An arginine on a short helix of the target, a cysteine methyltransferase from Armatimonadota, lay at the heart of the site. The starting antibody Fv met it with a heavy-chain tryptophan and an acidic side chain from each CDR3.

Target: MGVKEDIFAVVRTIPRGMVLSYGQVAEMLPTGPMPARIVGQIMAQSPPDVPWQRVVARDGTLAIAKRSPAMAAQQRQLLESEGVTFDPAGRVNMDRHCWQTGGFVGGLFDDE

Starting Fv: VH: EVQLVQSGPELKKPGASVKVSCKASGYIFTLNNINWVRQAPGQGLEWMGWINTGKGKPTYADDFKGRFVFSLDTSVSTAYLQISSLKAEDTAVYYCEREGGEGNWGQGTLVTVSS VL: DIQVTQSPSSLSASVGDRVTITCITSTDAGSNLNWYQQKPGKVPKLLISGASNLEPGVPSRFSGSGSGTDFTLTISSLQPEDVATYYCLQKGYTTDTFGQGTKVEIK

This is the structural model for those sequences.
């Protein structure tokens, strides 16, 4: 029932082939939003069964590259396997793959 | 169970218009984009483009910019393909496909354009 | 202009044979290459995503390999139910492109 479990629950809702930004994940938390950097710190502790690869920076960059280029390469490989495409600068095509937070996302947490 | 159910076959004359529907069920419609794919009789698959189901913004492959229009009605979880000024070479099966899903395809809609 | 070229266009092989289909892309796809199977009269079925990831329920005799511009679909031991046309799809930044297809038949 902690913040960590809430973050992972949000991340598990992201469909294959879609991504959210750290800020979008933070906005979807049932206890209220938190700073996107805190979400990023907790995501660094993701177990392998959480689709952590589906969370990227708002501009589509793979922010984990700052800590681990190897993990960024793994993230890209996982995202490409899901059909997520990148520009030449290595940014996710957010127009194509960014999941709309204004749609039905709120209902996934039984917050009504 | 995820399903994409398309409208039935269409027989049209050159110059007419057609609107193919693709009704989604079993998932939240706005969470995945919808691709459109064409297959003329005896031919290979052609990727036509996609529509962002959250924003309603279509993107077309170059060969499908013009007479082909993708649209949505999110209140009934339905994507549409409209083809105007039909030509004989538009005769094909038209598929919708859920992008990012587990390989979810509609059953296809045969559009036949014949004088 | 993205071009995706499959070879061969068709092939005929015996049950149990190893079958290899290649897909060459004109631009670097990374691993953004899918493989589809279409049996006669049926809708296409996704077999392999991301060049090498076998989709759930797809028999393990199917495998994919490659990255960049050269990709391969392999059927390790061809079965009668594998008679189909196979397509690769390069997923591009905003638009995707199918190869022309490879028709696989049993001798």
């Amino acid at each position: 029932m902690g913040v960590k479990e809430d973050i992972f629950a949000v991340v598990r809702t992201i469909p294959r082939g879609m991504v959210l930004s750290y800020g979008q994940v933070a906005e979807m938390l049932p206890t209220g939003p938190m700073p996107a950097r805190i979400v990023g710190q907790i995501m660094a502790q993701s177990p392998p069964d959480v689709p952590w690869q589906r969370v990227v920076a708002r501009d589509g960059t793979l922010a984990i590259a700052k800590r681990s280029p190897a993990m960024a390469a793994q993230q890209r490989q996982l995202l490409e396997s899901e059909g997520v495409t990148f520009d030449p600068a290595g940014r996710v095509n957010m127009d194509r793959h960014c999941w709309q937070t204004g749609g039905f996302v709120g209902g996934l947490f039984d917050d009504e | 169970e995820v399903q994409l159910v398309q409208s039935g076959p269409e027989l049209k004359k050159p110059g007419a218009s057609v609107k193919v529907s693709c009704k989604a069920s079993g998932y939240i419609f706005t969470l995945n984009n919808i691709n459109w794919v064409r297959q003329a009789p005896g031919q290979g698959l052609e990727w036509m483009g996609w529509i962002n189901t959250g924003k309603g913004k279509p993107t077309y492959a170059d060969d499908f910019k013009g007479r082909f229009v993708f649209s949505l009605d999110t209140s009934v979880s339905t994507a549409y393909l409209q083809i105007s000024s039909l030509k004989a070479e538009d005769t094909a099966v038209y598929y919708c496909e859920r992008e990012g899903g587990e390989g979810n395809w509609g059953q296809g809609t045969l559009v036949t354009v014949s004088s | 202009d993205i071009q995706v070229t499959q070879s061969p266009s068709s092939l005929s092989a015996s049950v149990g044979d190893r079958v290899t289909i290649t897909c060459i892309t004109s631009t670097d796809a990374g691993s953004n290459l899918n493989w589809y199977q279409q049996k006669p009269g049926k809708v296409p079925k996704l077999l392999i995503s991301g060049a090498s990831n076998l989709e759930p329920g797809v028999p393990s005799r199917f495998s994919g390999s490659g990255s960049g511009t050269d990709f391969t679909l392999t059927i390790s031991s061809l079965q009668p139910e594998d008679v189909a046309t196979y397509y690769c799809l390069q997923k591009g930044y905003t638009t995707d492109t199918f190869g022309q297809g490879t028709k696989v038949e049993i001798k």

All structures here were predicted, and the binding outcomes were computed from them rather than measured. Numbering is sequential along each chain. Each candidate was built from, and compared with, the best design so far, the incumbent.

The first candidate carried heavy-chain N32F in CDR-H1, where the asparagine only grazed target P15, R16 and M18. The edit likely made a tighter binder and was kept. The phenylalanine packed against P15 and M18, nonpolar residues that presumably suited a ring better than an amide, and heavy-chain G101 gained a backbone-to-backbone hydrogen bond with target R16.

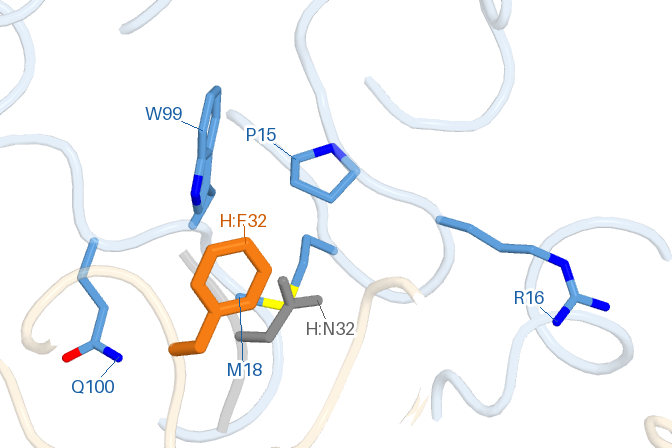
Heavy-chain N32F beside target P15, R16 and M18, with the old side chain gray, the new one orange and target residues blue. In every panel, a dashed line is a polar contact in that particular model; only those that persist from model to model count as bonds in the text.

Light-chain S31Y replaced a CDR-L1 serine hydrogen-bonded to target E80. Predicted association was favored over the incumbent, and the tyrosine stayed. It retained the backbone bond to E80, hydrogen-bonded to target Q77 and lay against both. Covering more of this helix apparently outweighed the hydrogen bonds lost, including the one heavy-chain G101 had just gained.

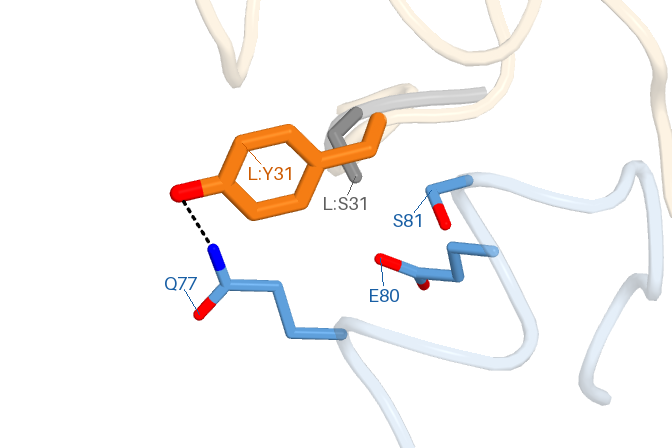
Light-chain S31Y with target Q77, E80 and S81.

Heavy-chain L31A shortened a CDR-H1 leucine resting on target W99 and F104. Predicted binding was about the same, so the incumbent stood. The alanine scarcely reached the target, suggesting that the leucine's packing had contributed little.

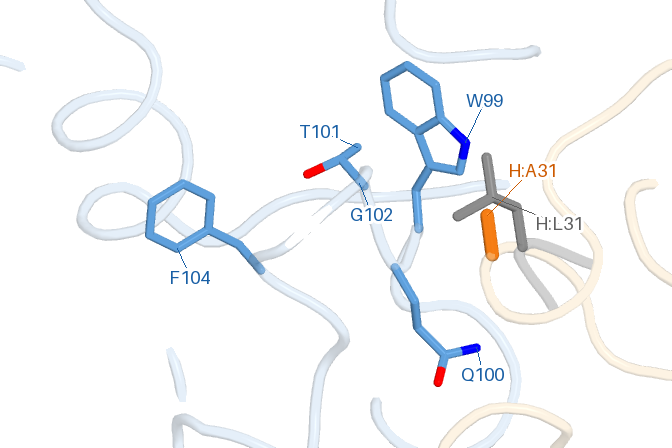
Heavy-chain L31A near target W99 and F104.

Heavy-chain I28P+N33Y came with light-chain N32Y+Y93V. In the heavy chain, I28 had leaned on target F104, and N33 had hydrogen-bonded to target R96 and Q100. In the light chain, N32 had bonded to the backbone of target E80 and V84, and Y93 had lain along target F86, D87 and N93. The complex was predicted to be far less stable, and the edits were dropped. No reliable pose emerged, leaving the cause unresolved.

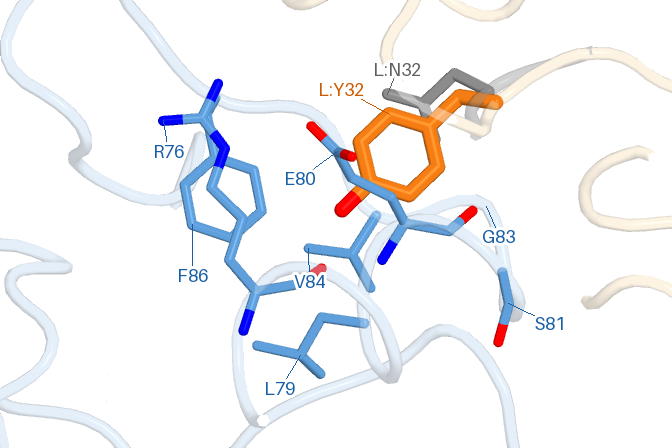
Light-chain N32Y near target E80, G83 and V84, with the variant overlaid on the earlier design's pose.

Heavy-chain T30R+N33R and light-chain G30Q+N32V replaced the same two hydrogen-bonding asparagines, plus a threonine and a glycine that brushed target Q100 and E80, respectively. The modelled interaction suffered greatly, and the candidate was discarded. Heavy-chain R33 reached the backbone of target D95, R96 and C98, but light-chain V32 lacked the asparagine's hydrogen bonds. That loss, or added positive charge beside target R96, may have been responsible.

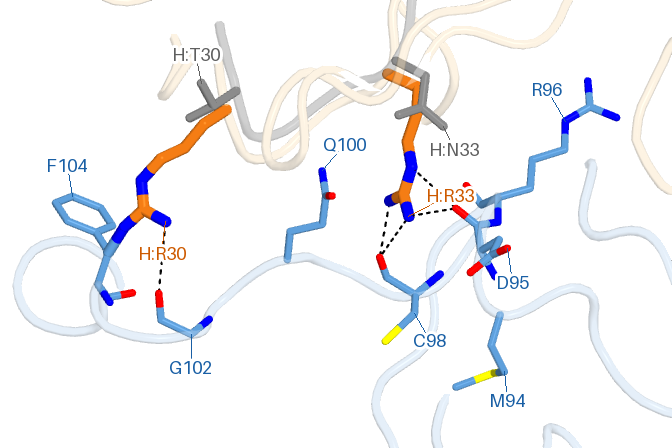
Heavy-chain T30R+N33R with target D95, R96, C98 and Q100.

Next came heavy-chain L31S+G54N with light-chain G30R+T94D. The leucine had packed on target W99 and F104, and heavy-chain G54 had offered a backbone bond to target Q100. The light-chain pair had only skimmed target E80, N93 and R96. The predicted grip tightened, and this candidate became the incumbent. Heavy-chain S31 bonded backbone to backbone with Q100, while N54 packed against it. Light-chain R30 formed a salt bridge with E80, despite the like charge of target R76 nearby, and light-chain D94 hydrogen-bonded to N93. The richer polar network probably helped, though no single edit could be credited.

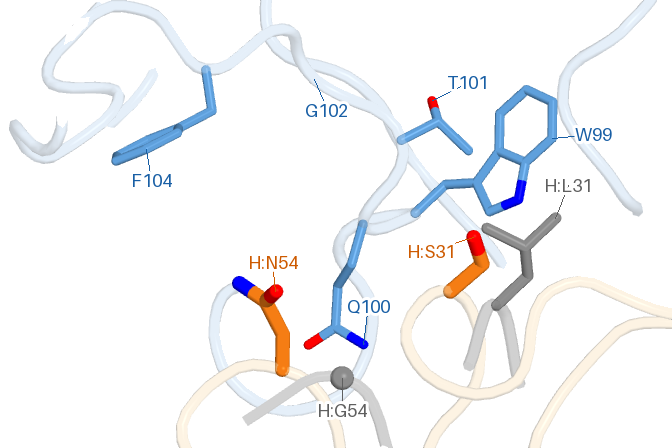
Heavy-chain L31S+G54N around target W99, Q100 and F104.

Heavy-chain F32M+N33G+G101I was combined with light-chain G92S. This changed the ring on target P15 and M18, the asparagine bonded to target D95, R96 and Q100, and glycines bonded to target R16 (heavy-chain) and to T85 and R96 (light-chain). The result was likely neither a tighter nor a looser binder and was not adopted. Heavy-chain G33 made no lasting contact, but M32 added target W99 and I101 packed on target R16 and E82. New packing may have offset lost hydrogen bonds.

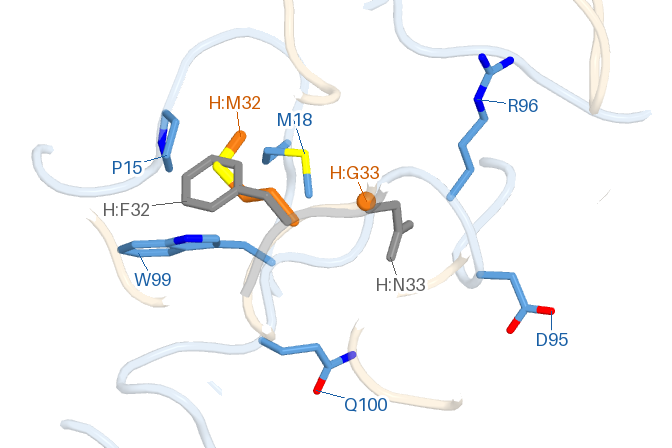
Heavy-chain F32M+N33G with target P15, M18, D95, R96 and W99.

Light-chain D94Q altered the CDR-L3 aspartate hydrogen-bonded to target N93. Computed association was on par with the incumbent, which remained. Glutamine made the same bond, so the charge seemed dispensable.

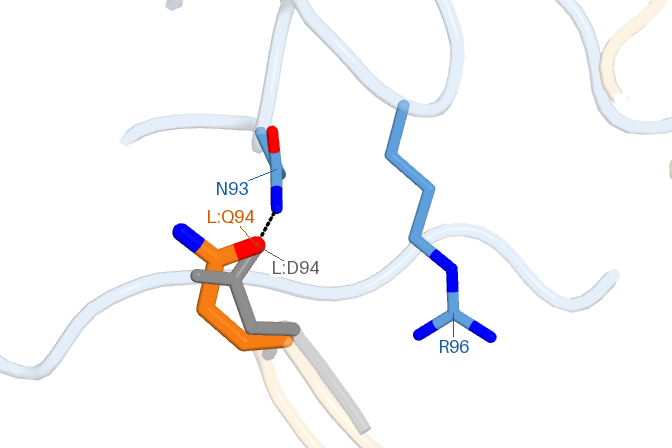
Light-chain D94Q near target N93 and R96.

Light-chain Y93D removed the neighboring ring, which lay on target F86, D87 and N93 while its backbone bonded to target T85, N93 and R96. Expected binding was about the same, and the tyrosine was retained. Aspartate preserved those backbone bonds and much of the packing, implying that the main chain mattered more than the ring.

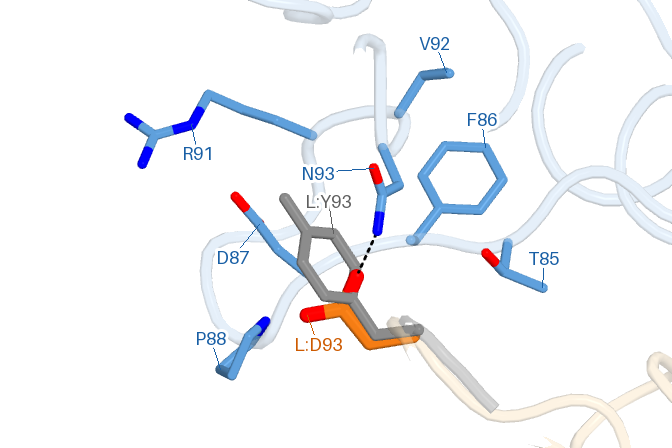
Light-chain Y93D along target T85, F86, D87 and N93.

Light-chain N32Y was then tried alone, replacing the CDR-L1 amide bonded to the backbone of target E80 and V84. The modelled complex was less stable, and the edit was rejected. Tyrosine packed more broadly and kept the V84 bond, but lost the one to E80. Light-chain R30, Y31 and K91 all lost packing too, so its bulk probably displaced its neighbors.

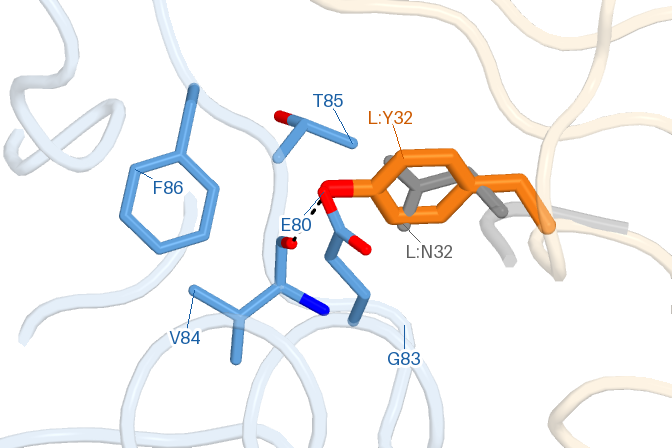
Light-chain N32Y against target E80, G83, V84 and T85.

Heavy-chain E99I replaced a CDR-H3 glutamate that had originally paired with target R96 but now only skirted it, M18 and H97. The predicted interaction was essentially unaffected, and the incumbent held. Isoleucine hardly met the target either, consistent with a position that had become peripheral.

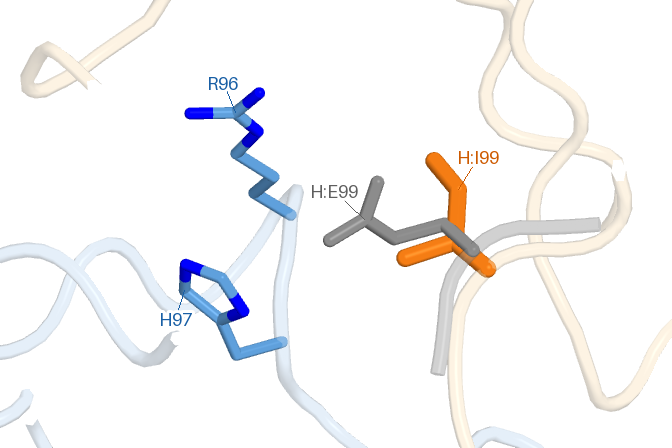
Heavy-chain E99I near target R96 and H97.

Light-chain Y93F took the hydroxyl off the ring lying on target F86, D87 and N93. The computed grip neither tightened nor loosened, and the edit was set aside. Phenylalanine reproduced the contacts, so the hydroxyl appeared unnecessary.

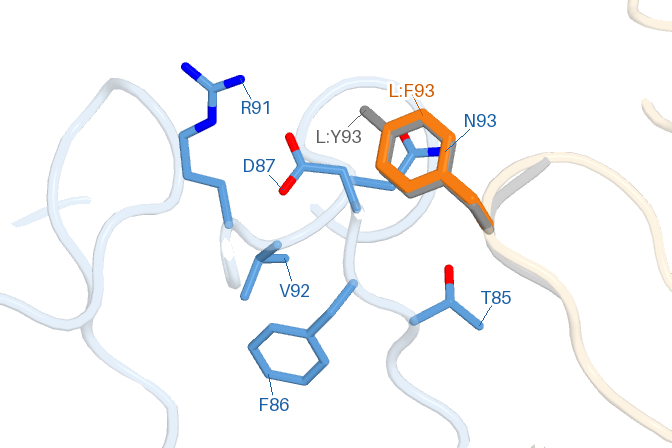
Light-chain Y93F beside target F86, D87 and N93.

Light-chain N53R lengthened a CDR-L2 residue on the fringe of target R16 and S81. It likely left binding about where it was and was not kept. The arginine packed against R16, but like charges, and a lost salt bridge between heavy-chain K57 and target D95, may have cancelled any gain.

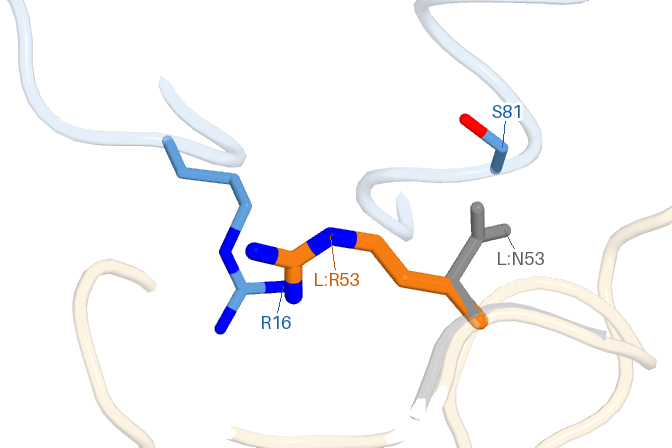
Light-chain N53R with target R16 and S81.

Heavy-chain N54L+E99D was joined to light-chain R30Y+G50L. The asparagine had rested on target Q100 and the glutamate had made little contact, while the arginine had paired with target E80 and the glycine had bonded backbone to backbone with target S81. Predicted association was strongly disfavored, and the incumbent stayed. Heavy-chain D99 gained a salt bridge with target R96, but the E80 bridge and S81 bond vanished, and heavy-chain F32 left target P15. A leucine where glycine had allowed close approach may have shifted the interface, though its effect was not isolated.

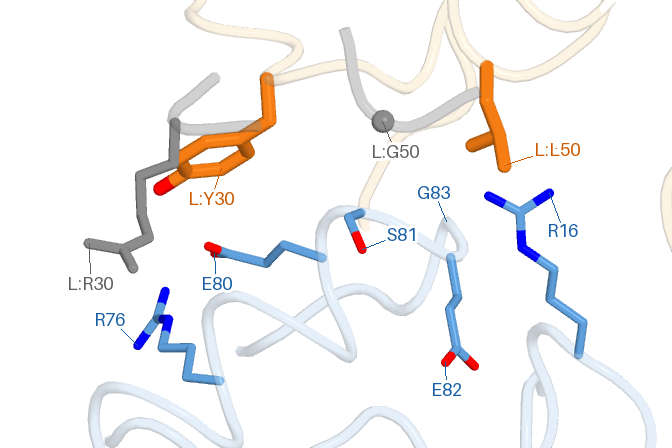
Light-chain R30Y+G50L with target R76, E80, S81 and E82.

Light-chain D96Y replaced the CDR-L3 aspartate salt-bridged to target R96. Predicted binding was weaker, so the aspartate remained. Tyrosine hydrogen-bonded to R96 and packed against it, but a neutral ring was apparently a poor substitute for the opposite charge. Heavy-chain K57 also lost its bridge to target D95.

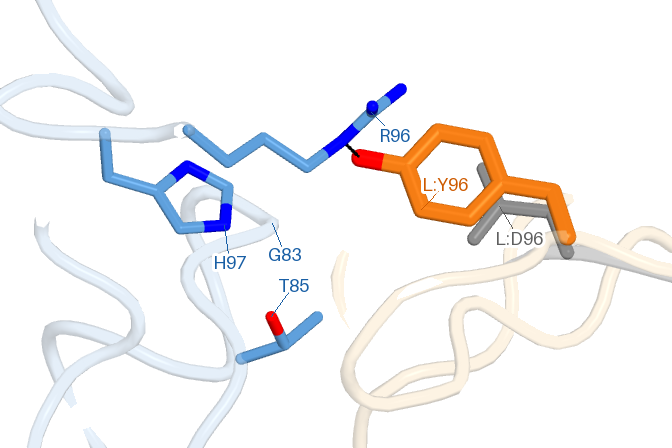
Light-chain D96Y facing target R96 and H97.

Heavy-chain N54Q extended the CDR-H2 amide resting on target Q100. The complex was expected to be about as stable as before, and the edit was not taken up. Glutamine packed on the same residue, its extra length seemingly adding nothing.

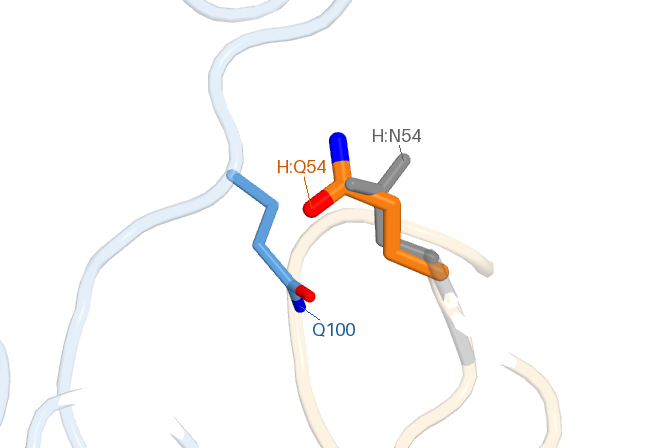
Heavy-chain N54Q beside target Q100.

The best design therefore carried heavy-chain L31S+N32F+G54N and light-chain G30R+S31Y+T94D. It was predicted to bind far better than the start, with a confidently modelled interface.

Final Fv: VH: EVQLVQSGPELKKPGASVKVSCKASGYIFTSFNINWVRQAPGQGLEWMGWINTNKGKPTYADDFKGRFVFSLDTSVSTAYLQISSLKAEDTAVYYCEREGGEGNWGQGTLVTVSS VL: DIQVTQSPSSLSASVGDRVTITCITSTDARYNLNWYQQKPGKVPKLLISGASNLEPGVPSRFSGSGSGTDFTLTISSLQPEDVATYYCLQKGYDTDTFGQGTKVEIK

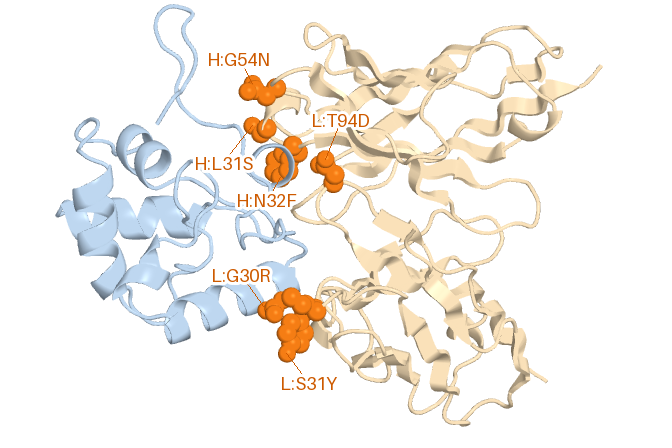
The final complex, with the target pale blue, the binder pale orange and side chains that differ from the start shown as orange spheres.

The predictions favored an acidic side chain at light-chain 96 for target R96, which was also flanked by heavy-chain W50, with heavy-chain K55 and K57 pairing with target D95. They favored a sizable nonpolar residue at heavy-chain 32 over target P15 and M18. Along the target's Q77–E80 helix, they preferred tyrosine at light-chain 31 and a compact, hydrogen-bonding asparagine at light-chain 32. Arginine at light-chain 30 and polar residues around target Q100 were favored only as part of a group.

Light-chain 93 seemed to contribute mainly through its backbone, and light-chain 53 and 94 and heavy-chain 31, 54 and 99 tolerated the single edits tried. The predictions argued against a bulky ring at light-chain 32, against giving up the charge at light-chain 96 and, less certainly, against large side chains at heavy-chain 33 or light-chain 50.